# Designing a minibinder for a PIN domain protein

Let's begin with an asparagine. It sits at the end of a helix on our target, a PIN domain-containing protein from Cyclobacteriaceae, and separate stretches of our 86-residue binder hold it through backbone hydrogen bonds. Every structure and outcome here is computed, and none is measured.

Here is the target: MRYLLDTHVVLWIAFDDTQISQKARDILLTDDTEIYLSAISIWEICIKYRLGKLDLKNHTPETLVDGFKRNFECRFLDLEFDDAVSFFNLNADHHKDPFDRMLVWQALQHRLCIISNDEKIHAYKDTGLKLIW

And our starting binder: GFAMRMLIYALIAEAKRRGNPSARRKAKRLISEYADASPYAPEDEEDGTEMGDIVAEMSDAEIDAQLRRLEAQIERIKAEKRRRQQ

Backbone model:
């Protein structure tokens, strides 16, 4: 199974894994899974870091990303041009967060299961979005 | 902290690459134990970003020694957790 991390899970893996459910932790440690980290999550982290709204302890977004690249077995998902264009087709009237909306769209287009406990992301289950927590 | 988590994850990944299931099982256990104890852990003094590179150069004996060192560190953190809960 192929999984996409929401942005909070990325931060929880790095800084506070007590927030990660047992089911999600089991998935992260399973040998036959593919775990994806989206560039959209990194972009959100960078924006919030510059605004002073995100505490990365003694790290920057760059050292956080380097830590994942060097130490954590995951794959990186770019924002593809076609996904950015087709995004206008996503029905998201309940949801205003542009980063989460794009993560949802990437998951739908790339057939990824989102690992998230966010109620607003779970509200997309009627679109066929696969979700787990 | 960050450096401890990155080191343990690097050991998990390296044990997999080497086909060392014993080291891999131990490292997986240690990350779970650390997660439960981590609110009581001291802050990291190391960056942690290059742990995968460092671990990749270790011998199997050095990996085993590192896992024993981590296990001892985590046990000290668990003891601190018990002390603060009593």
């Amino acid at each position: 199974m192929r999984y996409l991390l929401d942005t909070h899970v990325v931060l929880w893996i790095a800084f506070d894994d007590t927030q990660i459910s047992q089911k999600a932790r089991d998935i992260l440690l399973t040998d036959d899974t593919e775990i994806y980290l989206s560039a959209i999550s990194i972009w959100e982290i960078c924006i919030k870091y510059r605004l002073g709204k995100l505490d990365l302890k003694n790290h920057t977004p760059e050292t956080l990303v380097d830590g994942f690249k060097r130490n954590f077995e995951c794959r990186f998902l770019d924002l593809e041009f076609d996904d950015a264009v087709s995004f206008f087709n996503l029905n998201a009237d309940h949801h205003k967060d542009p980063f989460d909306r794009m993560l949802v769209w990437q998951a739908l287009q790339h057939r990824l299961c989102i690992i998230s406990n966010d109620e607003k992301i779970h509200a997309y289950k009627d679109t066929g979005l696969k979700l787990i927590w | 902290g960050f450096a401890m988590r990155m080191l343990i994850y690097a050991l998990i990944a390296e044990a997999k690459r080497r086909g060392n299931p014993s080291a891999r099982r131990k490292a997986k256990r240690l990350i779970s134990e650390y997660a439960d104890a981590s609110p009581y852990a001291p802050e990291d003094e190391e960056d942690g970003t290059e742990m995968g590179d460092i671990v990749a150069e270790m011998s199997d004996a050095e990996i085993d020694a590192q896992l024993r060192r981590l296990e001892a560190q985590i046990e000290r953190i668990k003891a601190e957790k018990r002390r603060r809960q009593q």

That asparagine is Asn71. The binder's first helix lies across it and the target's hydrophobic Ile13, Ala14, Phe15 and Phe72, while the second helix meets target Leu29 and Asp31. Each round makes changes to the baseline, our best binder so far, and is judged against it.

## Round 1: M6W and K28Y

Binder Met6 rests against target Gly67 and Asn71. Binder Lys28 touches Leu29, hydrogen-bonds to its backbone and pairs with Asp31.

Together, these changes are predicted to disfavor binding, so the baseline stays. No reliable bound arrangement emerges, and this round alone cannot assign blame.

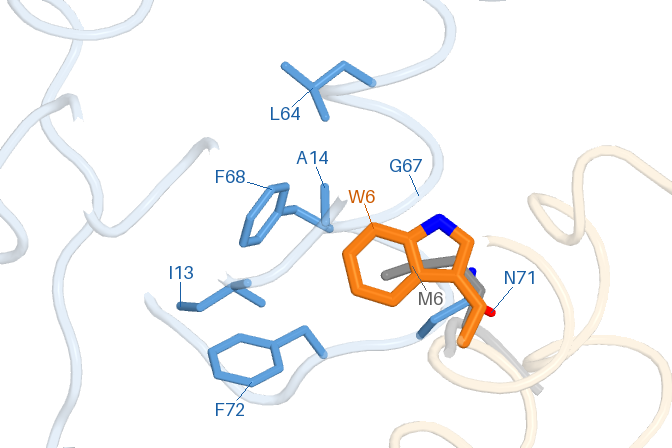
M6W near target Gly67, Phe68 and Asn71, with the old side chain gray, the new one orange and target residues blue. Only one of the repeated predictions is pictured each time, with dashes for its possible hydrogen bonds; the text counts only contacts that most of the models share.

## Round 2: G1S and M6W

Now the replacement of Met6, beside target Gly67 and Asn71, comes with a change at binder Gly1, which has no lasting contact.

This variant roughly keeps its predicted affinity and is not adopted. Ser1 stays free, while Trp6 additionally reaches target Ile13, Ala14 and Phe68. The large ring apparently fits, which casts suspicion on K28Y in round 1.

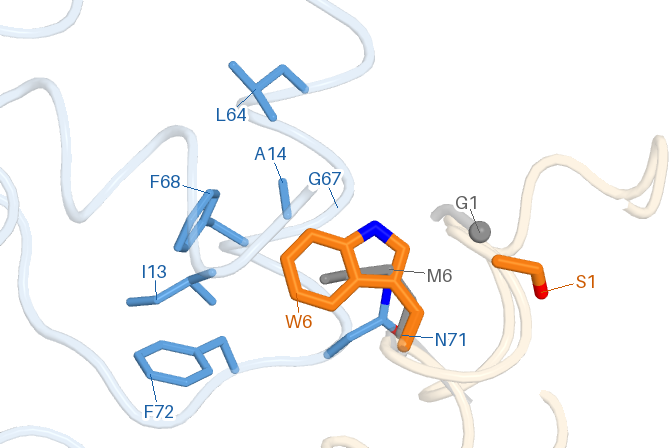
M6W and G1S, with target Ile13, Ala14, Phe68 and Asn71.

## Round 3: A13R and K16R

On the binder's first helix, Ala13 has no steady partner. Lys16 bonds to the backbone of target Asp31 and pairs with Glu73.

The thing to know about this pair is that it strengthens the predicted interaction, and both changes enter the baseline. Arg16 preserves the lysine's contacts. Arg13 lies against target Glu73 and hydrogen-bonds to the backbone of Lys69 and Arg70. Helix ends often expose carbonyls, which plausibly suit arginine's hydrogen-bond donors.

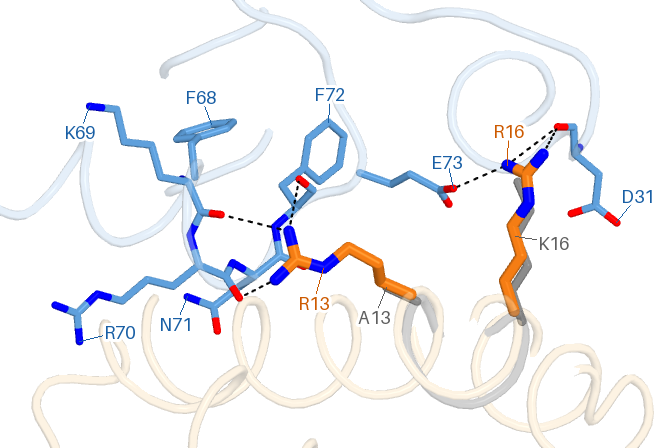
A13R and K16R, with target Asp31, Lys69, Arg70 and Glu73.

## Round 4: R13V and R16K

We change those same arginines, which engage target Glu73 and the backbone at Lys69, Arg70 and Asp31.

These changes strongly disfavor modelled binding, and the arginines stay. The variant has no dependable placement. Since the starting binder docks with Lys16, valine is the likelier culprit: it is a mediocre helix former whose side chain cannot hydrogen-bond.

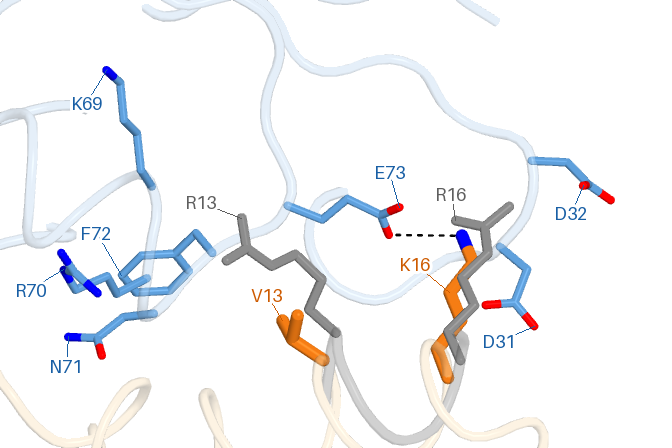
R13V and R16K, with target Asp31, Arg70 and Glu73.

## Round 5: R5K and K28E

Binder Arg5 bonds to the backbone of target Phe15 and pairs with Asp17. Binder Lys28 holds Leu29 and Asp31.

The variant loses predicted affinity and is dropped. Lys5 keeps the salt bridge and bonds to the target backbone from Trp12 to Ala14. Glu28 merely touches Leu29, and binder Arg24 loses its bridge to Glu73. An acid near Asp31 may be unwelcome, though neither change is tested alone.

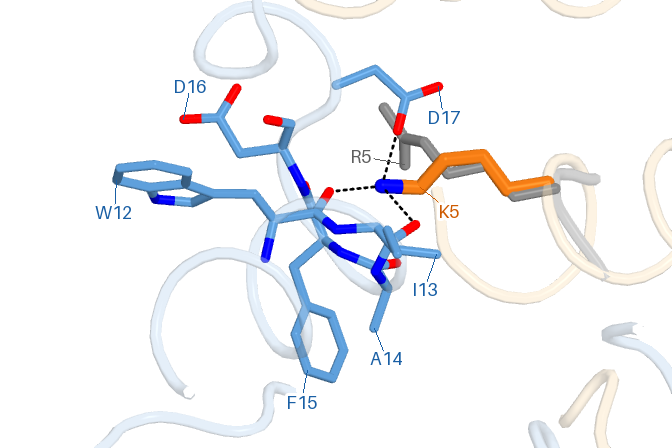
R5K beside the target stretch from Trp12 to Asp17.

## Round 6: F2I and E50S

Binder Phe2 nestles against target Ala14, Phe15 and His59, while binder Glu50 only grazes Arg70.

This pair greatly weakens the computed interaction, so we keep the baseline. Without a trustworthy complex, we have no contacts to explain why.

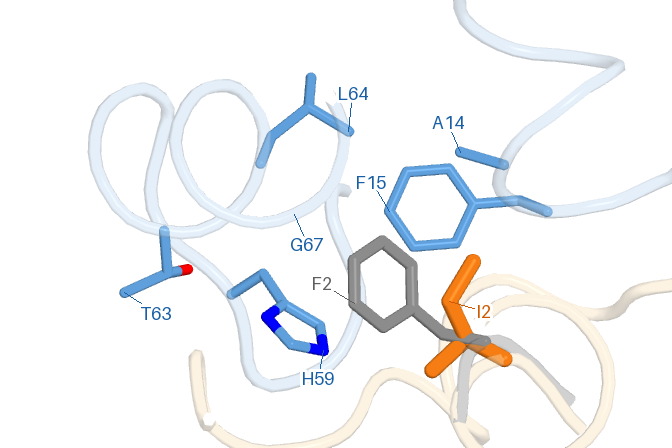
F2I laid onto the earlier design's pose, near target Ala14, Phe15 and His59.

## Round 7: Y9I and R13K

Binder Tyr9 leans on target Ile13 and Phe72, and binder Arg13 bonds to the backbone at Lys69 and Arg70.

These changes are predicted to disfavor binding heavily, and neither is kept. No convincing fit appears. Losing the ring's broad surface or arginine's forked tip could each contribute.

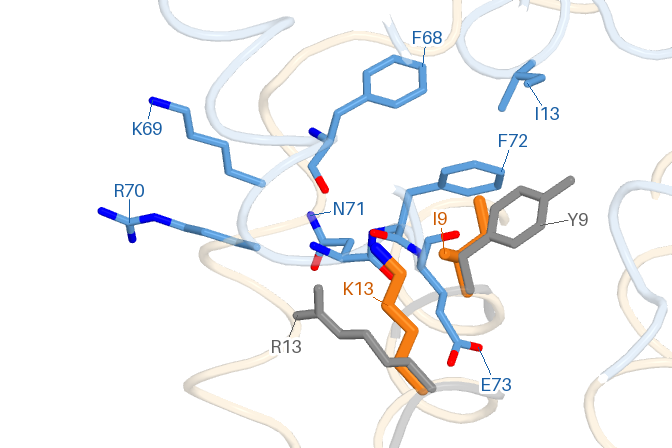
Y9I and R13K laid onto the earlier design's pose, with target Ile13, Arg70 and Phe72.

## Round 8: F2W and A35R

We return to binder Phe2, against target Ala14, Phe15 and His59, and also change binder Ala35, which touches Asp17.

The variant holds about the same predicted affinity, so the baseline stands. Trp2 extends to target Leu64 and Gly67. Arg35 still touches Asp17 but approaches target Arg25, so repulsion may offset the added packing.

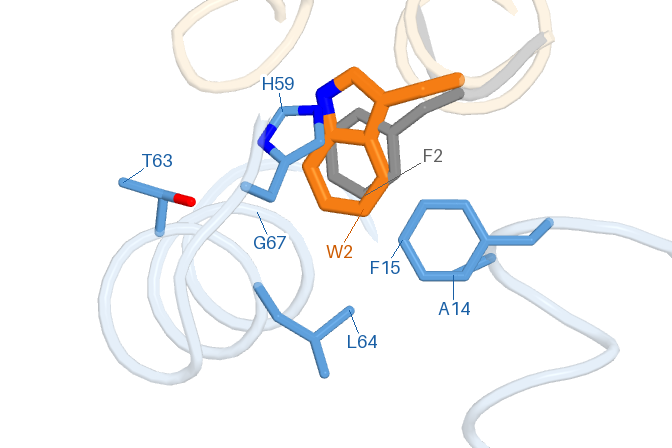
F2W among target Phe15, His59, Leu64 and Gly67.

## Round 9: M6W and M51A

Binder Met6 still sits on target Gly67 and Asn71. Met51, in the binder's third helix, just brushes Asn71.

The thing to know here is that the predicted interaction becomes much stronger, and we carry both changes forward. Trp6 adds packing against target Ala14 and Phe68, while Ala51 remains marginal. Remember that tryptophan brings no clear gain in round 2. Perhaps the smaller alanine gives it room, or the arginines adopted since then matter; we cannot credit either change alone.

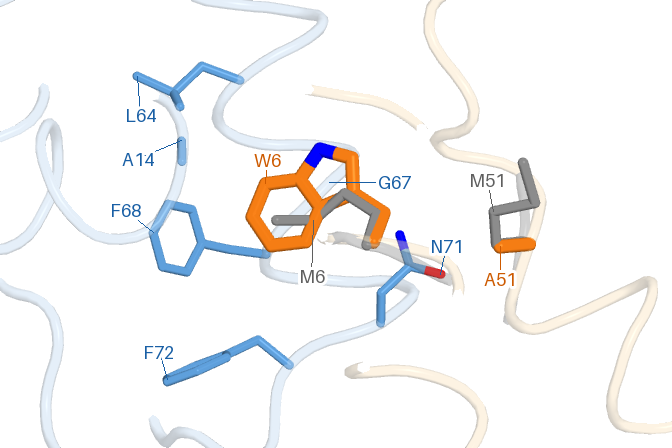
M6W and M51A, with target Ala14, Gly67, Phe68 and Asn71.

## Round 10: R24H and K28Y

On the binder's second helix, Arg24 pairs with target Asp31 and Glu73, and Lys28 engages Leu29 and Asp31.

These changes disfavor predicted binding and are set aside. His24 finds target Thr30 and the Leu29 backbone, and Tyr28 hydrogen-bonds to Gln22 and Asp26. But both positions lose their salt bridges, and binder Arg16 loses Glu73. The new bonds probably cannot replace that charge pairing.

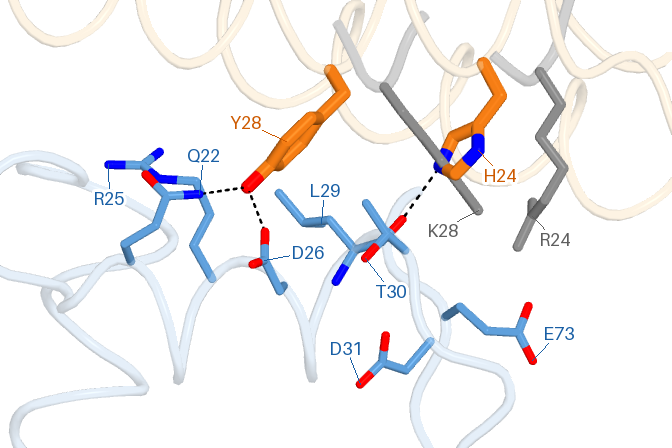
R24H and K28Y, with target Gln22, Asp26, Leu29 and Asp31.

## Round 11: R5L and E43R

Binder Arg5 lies along target Ala14 and Phe15 and pairs with Asp17. Glu43, in a binder loop, hardly reaches target Lys57.

This variant loses a great deal of predicted affinity and is discarded. Leu5 only skims target Ile13 and Ala14, and Arg43 finds no steady partner. The likely cost is Arg5's salt bridge and backbone hydrogen bond.

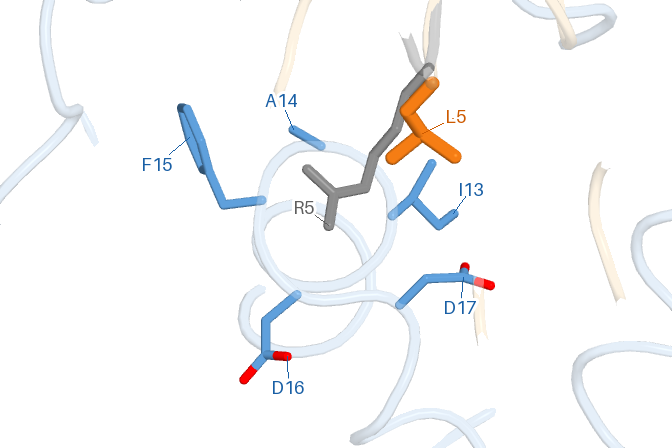
R5L near target Ile13, Ala14, Phe15 and Asp17.

## Round 12: K28Y, G48Y and A72K

Binder Lys28 holds target Leu29 and Asp31. The binder's Gly48 grazes Asn71, and its Ala72 makes no regular contact.

Together they sharply weaken the modelled interaction, leaving the baseline in place. Tyr28 trades Asp31 for a hydrogen bond to Asp26, the other two gain nothing, and binder Arg16 again loses Glu73. Tyr28 keeps appearing in poorer variants, suggesting that positive charge matters there.

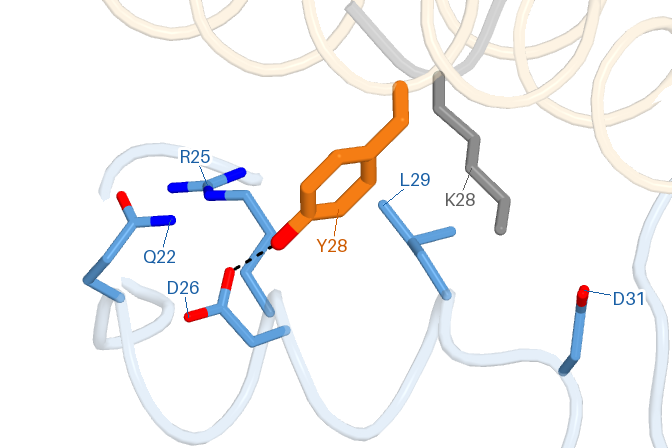
K28Y near target Asp26, Leu29 and Asp31.

## Round 13: F2A, I31L and A35S

Binder Phe2 now covers target Ala14, Phe15, His59 and Leu64. The binder's Ile31 touches Leu29, and its Ala35 touches Asp17.

These changes are predicted to favor binding, and all three join the baseline. Ala2 retains only Phe15, and Leu31 makes just glancing contacts. However, Ser35 hydrogen-bonds to target Asp17, and binder Trp6, Tyr9 and Arg24 gain hydrogen bonds to His59, the Ile13 backbone and the Leu29 backbone, respectively. These may outweigh the lost packing and Arg24's lost bridge to Glu73.

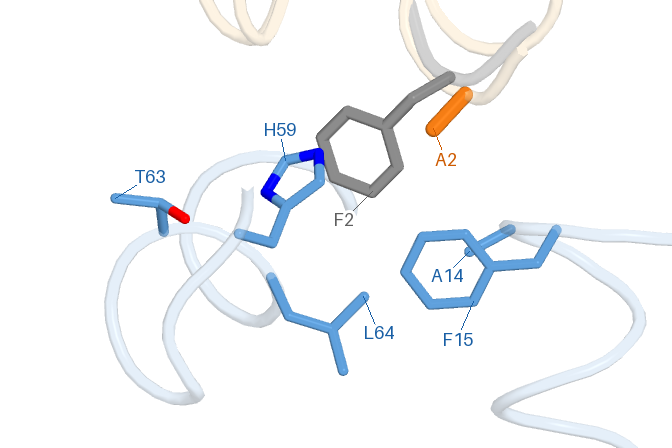
F2A near target Ala14, Phe15, His59 and Leu64.

## Round 14: R17Y, L31M and D53E

Binder Arg17 pairs with target Glu73, and binder Asp53 with Arg70. The binder's Leu31 brushes Asp17 and Leu29.

The variant's predicted affinity falls steeply, so we pass it over. Glu53 preserves its salt bridge and Met31 stays peripheral, but Tyr17 has no stable contact. Losing the Glu73 pairing is the most visible candidate cause.

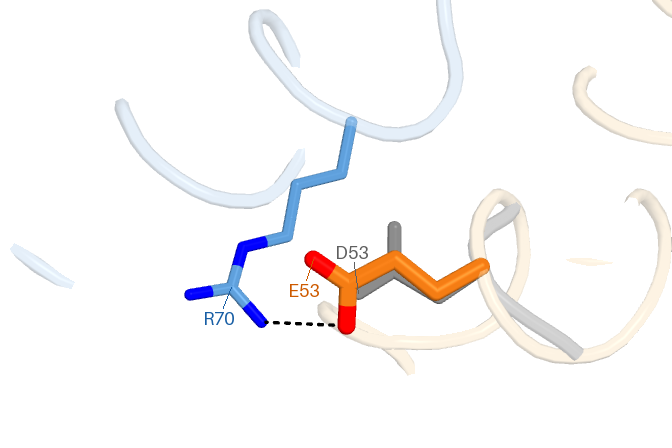
D53E beside target Arg70.

## Round 15: W6T, T49I and A51E

Binder Trp6 sits among target Ala14, His59, Gly67, Phe68 and Asn71. The binder's Thr49 touches Asp66 and Gly67 and makes a backbone bond with Asn71, which its Ala51 grazes.

This trio greatly weakens the expected interaction and is not kept. It yields no credible complex. Threonine presumably cannot fill the tryptophan's space, though the other changes may contribute.

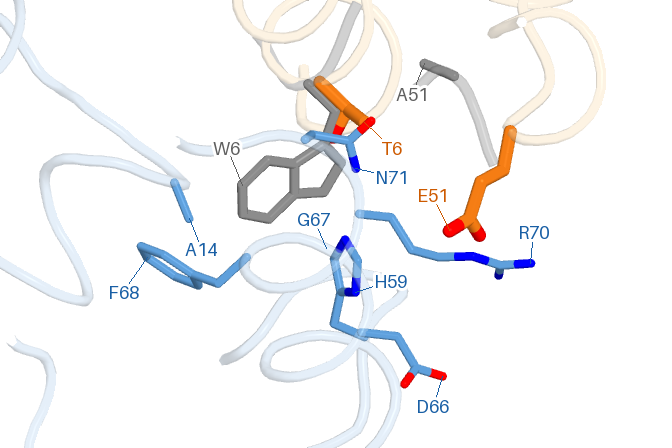
W6T and A51E laid onto the earlier design's pose, with target His59, Phe68 and Asn71.

## Round 16: Y9M and R16W

Binder Tyr9 contacts target Ile13 and Phe72 and bonds to the Ile13 backbone. Binder Arg16 bridges Asp31 and Glu73.

These changes strongly disfavor computed binding, and the baseline holds. The binder's placement becomes uncertain, plausibly because methionine lacks the ring and hydroxyl, and tryptophan lacks the charge.

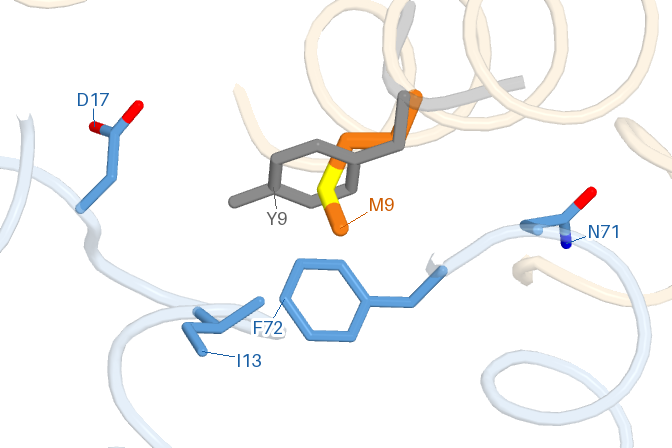
Y9M near target Ile13, Asp17, Asn71 and Phe72.

## What this target wants

Our best design comes from round 13. It carries F2A, M6W, A13R, K16R, I31L, A35S and M51A, and is predicted to bind far better than the start.

Its sequence is: GAAMRWLIYALIREARRRGNPSARRKAKRLLSEYSDASPYAPEDEEDGTEAGDIVAEMSDAEIDAQLRRLEAQIERIKAEKRRRQQ

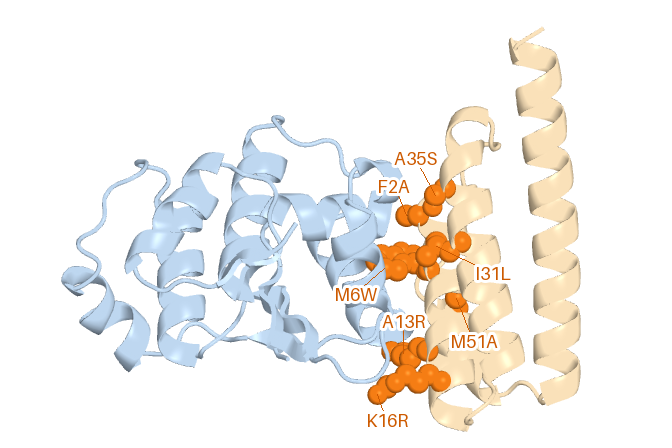
The final complex, with the target pale blue, the binder pale orange and side chains that differ from the start as orange spheres.

The predictions favor an aromatic center on the binder's first helix: Trp6 against target His59 and Phe68, accompanied by a small Ala51, and Tyr9 against target Ile13 and Phe72. In that setting, binder position 2 can be small. Binder Ala10, Thr49 and Gly52 hold our opening asparagine through backbone hydrogen bonds.

Around that center, they favor matched polar partners. Binder Arg5 and Ser35 meet target Asp17, binder Arg13 and Asp53 meet target Arg70, and the binder's Arg16, Arg17, Arg24 and Lys28 face the patch formed by Leu29, Asp31 and Glu73.

They argue against smaller, nonaromatic residues replacing Trp6 or Tyr9, and against neutral or acidic replacements for those basic side chains. Because the changes come in groups, each preference remains an inference about what the predictions favor.